Client: The target is ABC-three component system middle component 1, from Chryseobacterium, and the binder is a nanobody.

Target sequence: MITIINNLLLQLELLSTPLEFGLLYSFKNSTKKSYWLVTEEENLTTVIDKQSDYFEQCRGILNNEWFDKNANLLILHKVDEINEKIHQQVLKVEEDPYLLKKQVLLYKDTEVEKLNEILNTENITLKEFLDQNLLIDKVYEIHKNQINNNNWESLIYRIAQKIPIIRLNISRSNGLSVLIEENKQKVDVGNYKEINSLLENIFFQKSSEEILEIDNDLIFNLLNGKENEN

Starting nanobody: QVKLQQSGGGLVQPGGSLRLSCAASESVSSNSYMGWYRQAPGNQRELVATINTDGDTQYADSVKGRFTISRDNAKNTVYLQMNNLEPGDTAVYYCNLADLSADSRMVRYWGQGTQVTVSS

A model of the two together, with the target as the first chain:
Amino acid sequence: MITIINNLLLQLELLSTPLEFGLLYSFKNSTKKSYWLVTEEENLTTVIDKQSDYFEQCRGILNNEWFDKNANLLILHKVDEINEKIHQQVLKVEEDPYLLKKQVLLYKDTEVEKLNEILNTENITLKEFLDQNLLIDKVYEIHKNQINNNNWESLIYRIAQKIPIIRLNISRSNGLSVLIEENKQKVDVGNYKEINSLLENIFFQKSSEEILEIDNDLIFNLLNGKENEN
Amino acid sequence: QVKLQQSGGGLVQPGGSLRLSCAASESVSSNSYMGWYRQAPGNQRELVATINTDGDTQYADSVKGRFTISRDNAKNTVYLQMNNLEPGDTAVYYCNLADLSADSRMVRYWGQGTQVTVSS
């Protein structure tokens, strides 16, 4: 999992610095003030105890006035199954307000294997795969309804949700138009009504070029925010 | 399995210089990082400097401007030039290779360690 994430973050123009406990990232473009530590953690309950040491070692490398308020920890955690017990552990970690802003990316080995297989078969990068697939309705429905399948669909949504600095390059003719049309057809389904309203507010008031440059955080929060309300 | 062979180090007076070398037994992947860590007695091991295959470098704040990491890809060797050494630089220095070519985990290889002592 960490190799896939490293390849993605390098493609997003981040510099990677290996630490004993993970990988520290900063943007090559110094005007971007977002700093990411990526770790593999076998036990989520110990992360809160470790974060002070992680924070100090990262600060010793970056040492700038922006780090303390813009430090993020992406925790890679392998599970056999995604269930309510693991979700409660994730919430405890992510709700901790101190030091690093924490995000837990759950994954299964089978999901990673399937993702690697399709990236290799299609000979494309993960970033290109995200651009092509995240707004396809059928892929989204699999993620929403089959979170414990052994395939890549749910994993790519979790990657994009937990790494908000991903900027999607969505083709206007293929991805966005299809999404808008399918959401209109589902407007009578209660759970899509709020999502469709949010999308209309964002896209209706912006030019085509502004829509293509919308922050991926905003898009994914709108598409996936209802899953976290329950 | 990659082996890391370190050389250099020793005893030096404050303000002196040393050069450390670390040779990998095999060609390293383009998705790998080489670097130096150090550990003083009673302390945790800390990062000193790293370099990737493209030559991008990072330094601990405590060594910036005094230490320089460099890489010879043809020799699979990384060097650490240490200038203006201070007593606080006294530690065992470890070469490290972090290889991200594995599917799900970062694989780390460590050198044997080299003592650096800065003593007045």

What does the site look like?

Consultant: It centres on the target's strand and loop residues from Ser16 to Leu23, with nearby helices contributing Thr3, Asn6 and Ile61. The nanobody meets it with its framework as well as its three CDR loops. All structures and binding outcomes here are computed, not measured. Numbering is sequential along each chain, with no antibody scheme.

Client: What comes of swapping the binder's Asp103 to Tyr and Arg108 to Thr?

Consultant: That variant ranks far lower than the start. In CDR3, Asp103 only grazes target Thr3, while Arg108 lies against target Glu20 and hydrogen-bonds to the backbone there and at Leu19. Threonine may be too short to do that, but the variant has no reliable pose, and either swap could be responsible.

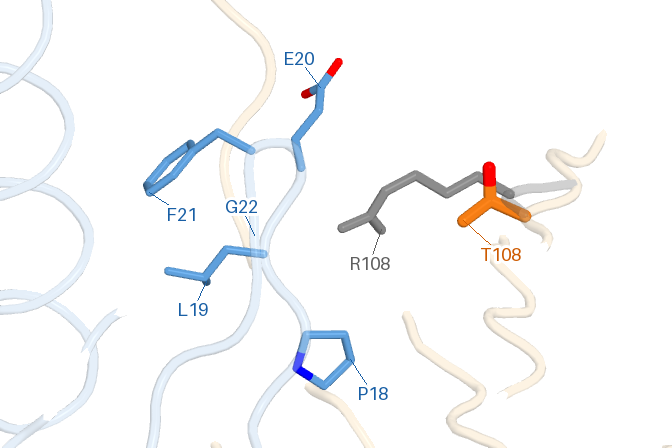
Arg108 to Thr, laid onto the earlier pose near target Leu19 and Glu20, with the old side chain gray, the new one orange and target residues blue. The close-ups each come from a single predicted structure, whose polar contacts are dashed; only those that persist from model to model count as bonds in the text.

Client: How about Tyr33 to Leu with Tyr59 to Phe?

Consultant: It also ranks far lower. Tyr33 in CDR1 hydrogen-bonds to target Ser16 and rests on Ser16 and Pro18, whereas Tyr59 in CDR2 hardly reaches the target. No dependable pose emerges, though losing the ring and hydroxyl at 33 is a plausible cause.

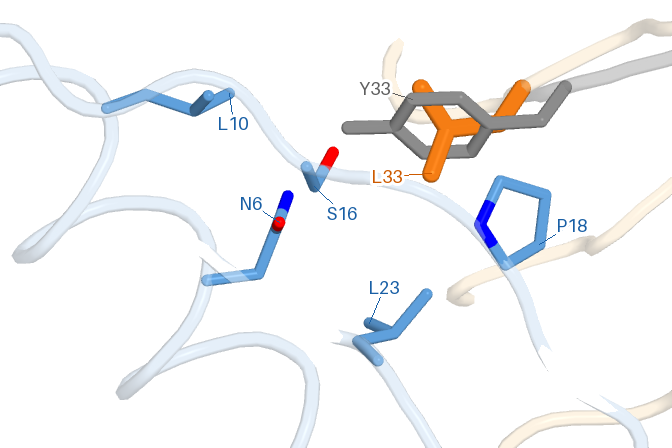
Tyr33 to Leu, beside target Ser16 and Pro18.

Client: And Asp54 to Glu with Arg108 to Ile?

Consultant: This pair ranks lower than the start. Asp54 in CDR2 has no lasting contact to lose. Isoleucine's side chain cannot replace arginine's hydrogen bonds to the target backbone, which may matter, although the variant's placement is uncertain.

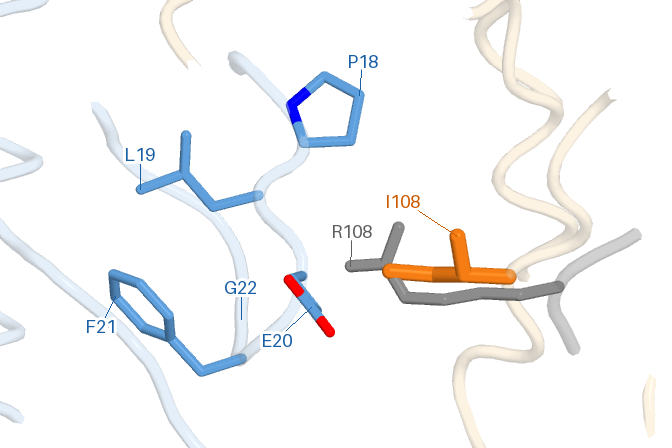
Arg108 to Ile, near target Leu19 and Glu20.

Client: What about Asp56 to Thr and Arg105 to Lys?

Consultant: The variant ranks lower. Asp56 in CDR2 makes no steady contact, and Arg105 in CDR3 sits near the like-charged target Lys78. Lysine keeps that positive charge. With no trustworthy new pose, the contacts don't explain the drop.

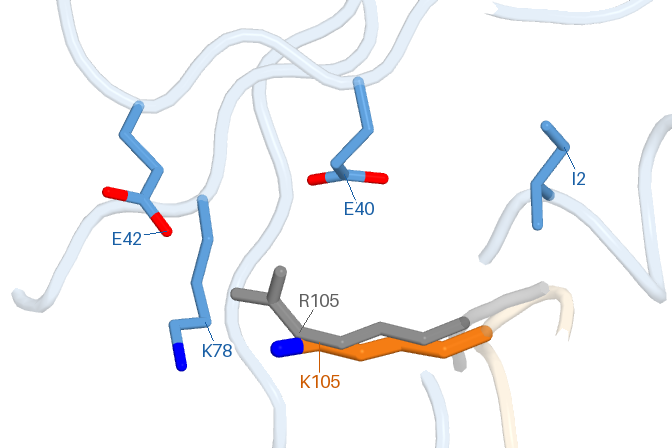
Arg105 to Lys, with target Ile2, Glu40, Glu42 and Lys78.

Client: Suppose Asp103 to Tyr comes with Met106 to Lys?

Consultant: That ranks far lower, so the start remains the running best. Met106 in CDR3 leans on target Leu23, and a charge probably suits that greasy neighbour poorly. The new pose is unresolved, however, and the bulky tyrosine at 103 could share the blame.

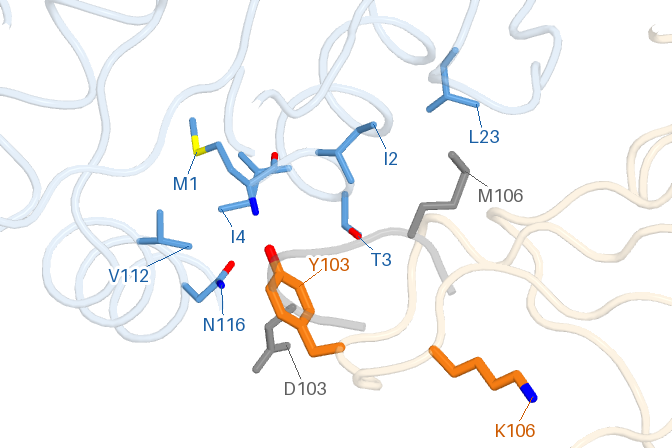
Asp103 to Tyr and Met106 to Lys, laid onto the earlier pose near target Thr3 and Leu23.

Client: What do Asp103 to Ser and Ser104 to Asp do?

Consultant: Together they rank higher and become the running best. Ser103 brushes target Met1, Thr3 and Asn116, while Asp104 keeps the backbone-to-backbone hydrogen bond to target Met1. Moving the negative charge one step along CDR3 may help, but the contacts change too little to show why.

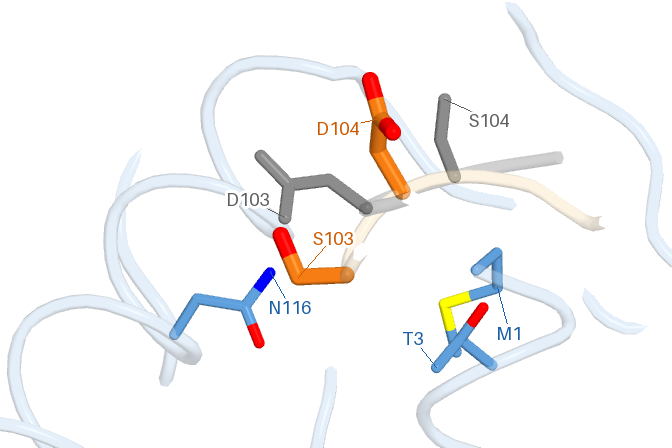
Asp103 to Ser and Ser104 to Asp, near target Met1, Thr3 and Asn116.

Client: On that design, what about Arg105 to Thr and Arg108 to Gln?

Consultant: This ranks higher again, and both swaps carry forward. Position 105 stays marginal, near target Ile2 and Thr3. Gln108 gives up the bond to target Leu19 but still lies against Glu20 and bonds to its backbone, suggesting that a neutral hydrogen-bond donor suffices. Elsewhere, the bond to target Met1 passes from binder Asp104 to Ser103, binder Met106 reaches target Gly22, and binder Tyr33 recovers its starting bond to target Ser16.

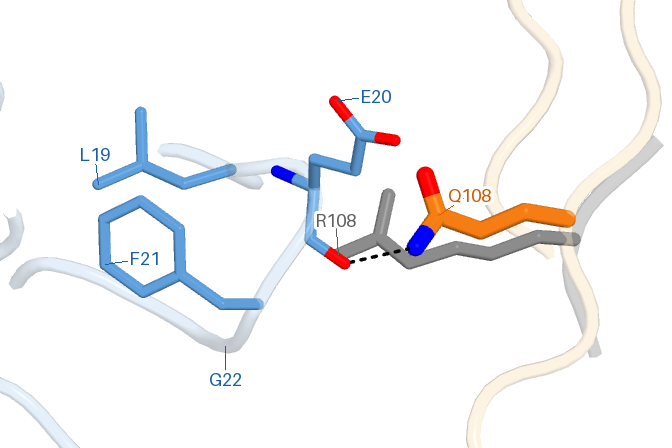
Arg108 to Gln, beside target Leu19 through Gly22.

Client: How does Ala102 to Thr with Met106 to Tyr fare?

Consultant: It ranks far lower than the running best. Tyr106 keeps contact with target Gly22 and Leu23, adding Ile2 and a hydrogen bond to the Leu19 backbone. But CDR3 position 102 loses its backbone bond to target Thr3, and binder Ser103 switches from target Met1 to Thr3. The branched threonine may disturb the loop, though neither swap is isolated.

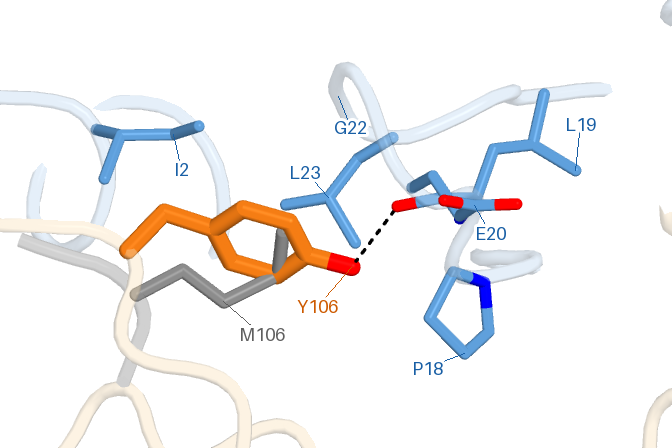
Met106 to Tyr, among target Ile2, Leu19, Gly22 and Leu23.

Client: And Tyr33 to Leu with Leu100 to Ser?

Consultant: That variant ranks far lower. Leu100 in CDR3 nestles against target Thr3 and Leu23, and its backbone bonds to Thr3. Small, polar serine would offer less hydrophobic cover, while leucine at 33 lacks the hydroxyl that bonds to target Ser16. Both are inferences, since no clear pose results.

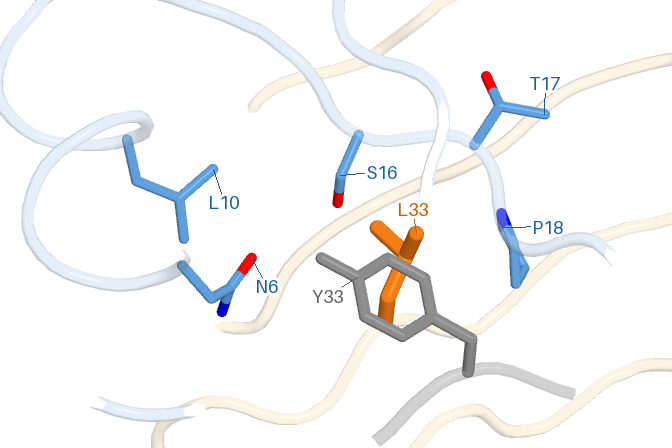
Tyr33 to Leu, with target Ser16, Thr17 and Pro18.

Client: What if Thr50 goes to Ile and Leu100 to Val?

Consultant: The result ranks far lower. Thr50 in CDR2 sits against target Pro18, where isoleucine might crowd, and valine at 100 might fall short of target Leu23. The variant cannot be placed well enough to tell.

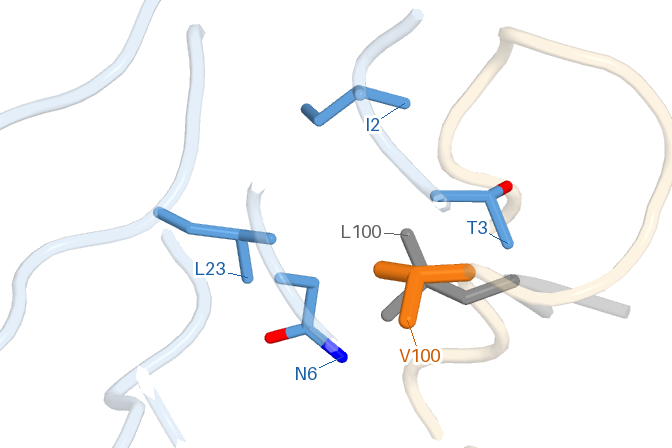
Leu100 to Val, near target Thr3, Asn6 and Leu23.

Client: What about Asn31 to Leu and Asp104 to Ile?

Consultant: They rank lower. Asn31 in CDR1 skims target Thr3, Asn6 and Asn7, and leucine skims only Asn7. Ile104 gains a backbone bond to target Met1, which needs no particular side chain. Perhaps these hydrophobic groups find little to bury against at the rim.

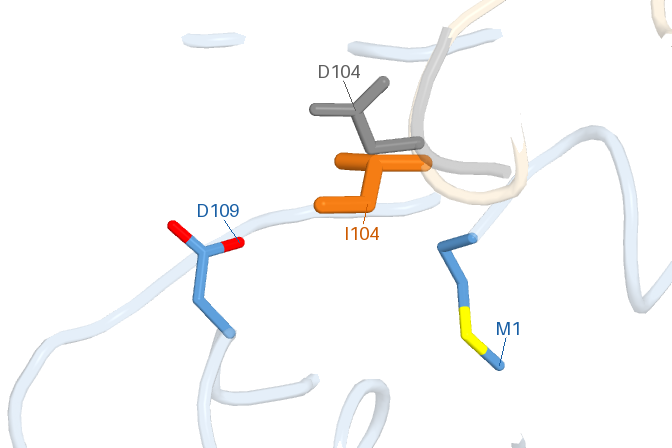
Asp104 to Ile, with target Met1 and Asp109.

Client: And Thr105 to Gly with Met106 to Phe?

Consultant: This one ranks far lower, leaving the running best unchanged. Thr105 has little contact, but glycine could loosen CDR3, and a rigid ring may fit target Gly22 and Leu23 differently from flexible methionine. There is no convincing pose to settle it.

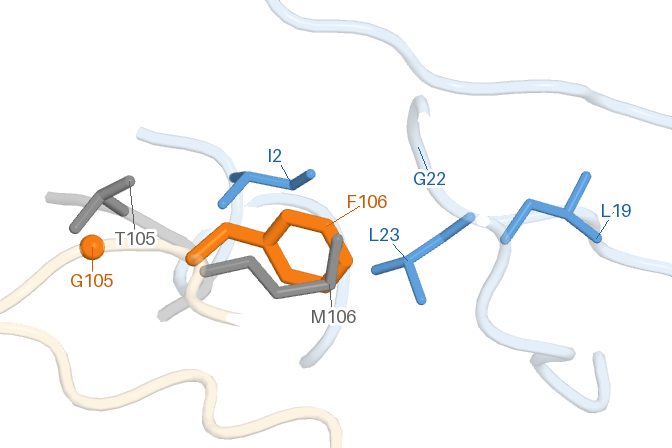
Thr105 to Gly and Met106 to Phe, near target Ile2, Gly22 and Leu23.

Client: What happens with Ala98 to Phe and Met106 to Tyr?

Consultant: The pair ranks higher and becomes the running best. At the base of CDR3, Ala98 contacts only target Pro18, whereas Phe98 spans Pro18 and Leu23. Tyr106 keeps target Gly22 and trades Leu23 for Ile2, and binder Leu100 picks up target Asn6. Hydrogen bonds from binder Tyr37 to target Pro18 and binder Ser103 to target Met1 disappear, so better hydrophobic filling seems to outweigh them. Since Tyr106 also appears in a much poorer variant, its partner swap apparently matters.

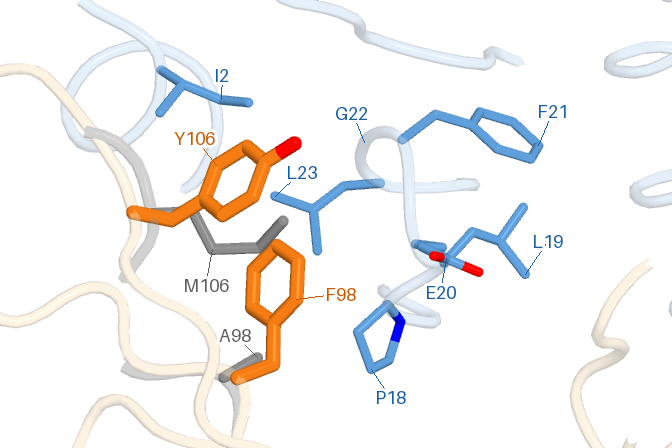
Ala98 to Phe and Met106 to Tyr, with target Ile2, Pro18, Gly22 and Leu23.

Client: How about Thr50 to Asn with Tyr59 to Phe?

Consultant: It ranks far lower than the running best. Asn50 stays against target Pro18 and even adds a hydrogen bond to its backbone, while position 59 just grazes target Ile61 either way. The contacts don't account for the fall, though burying a polar amide might cost more than the bond returns.

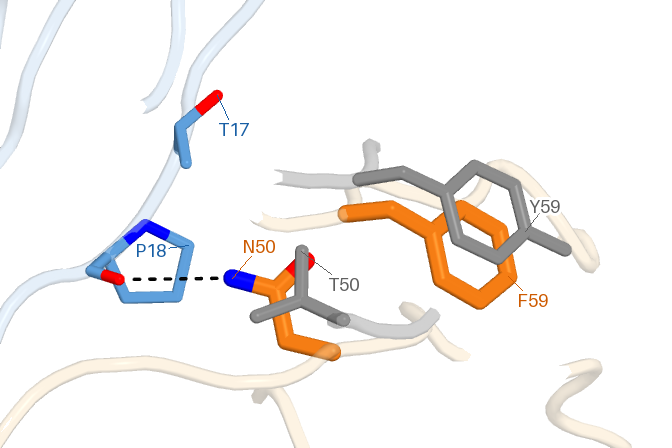
Thr50 to Asn and Tyr59 to Phe, with target Thr17 and Pro18.

Client: Which design is best overall?

Consultant: The one carrying Ala98 to Phe, Asp103 to Ser, Ser104 to Asp, Arg105 to Thr, Met106 to Tyr and Arg108 to Gln. It ranks far higher than the start, and its interface is predicted with moderate confidence.

Its sequence: QVKLQQSGGGLVQPGGSLRLSCAASESVSSNSYMGWYRQAPGNQRELVATINTDGDTQYADSVKGRFTISRDNAKNTVYLQMNNLEPGDTAVYYCNLFDLSASDTYVQYWGQGTQVTVSS

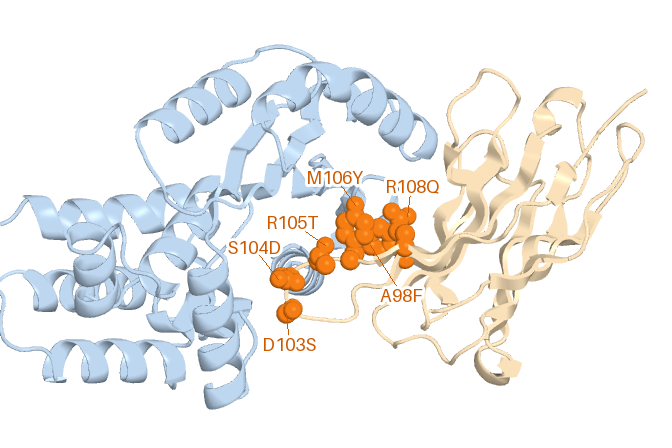
The whole final complex, with the target pale blue, the binder pale orange and side chains that differ from the start as orange spheres.

Client: So what does this target want from a binder?

Consultant: The predictions favor hydrophobic cover over target Pro18 and Leu23, supplied by binder Phe98, Leu100 and Tyr33, with compact Thr50 alongside. Tyr33 also bonds to target Ser16, and Tyr106, in company with Phe98, covers target Ile2 and Gly22. At binder position 108, a long hydrogen-bond donor such as glutamine suits the backbone of target Glu20, while the CDR3 backbone holds target Met1.

The framework contributes too, though no swap tests it. Binder Tyr37, Arg45 and Trp110 surround target Glu20, with Arg45 forming a salt bridge. Binder Leu47 rests on target Leu19 and Ile61, and binder Asp61 bonds to target Gly60 and Asn63.

In the binder, the predictions disfavor leucine at 33, smaller residues at 100, isoleucine or asparagine at 50, lysine at 106, and threonine or isoleucine at 108. Phe59, Thr102, Tyr103 and Gly105 also appear only in variants that rank far lower. Because every swap comes paired, these are leanings about single positions, and an added contact alone does not ensure better predicted binding.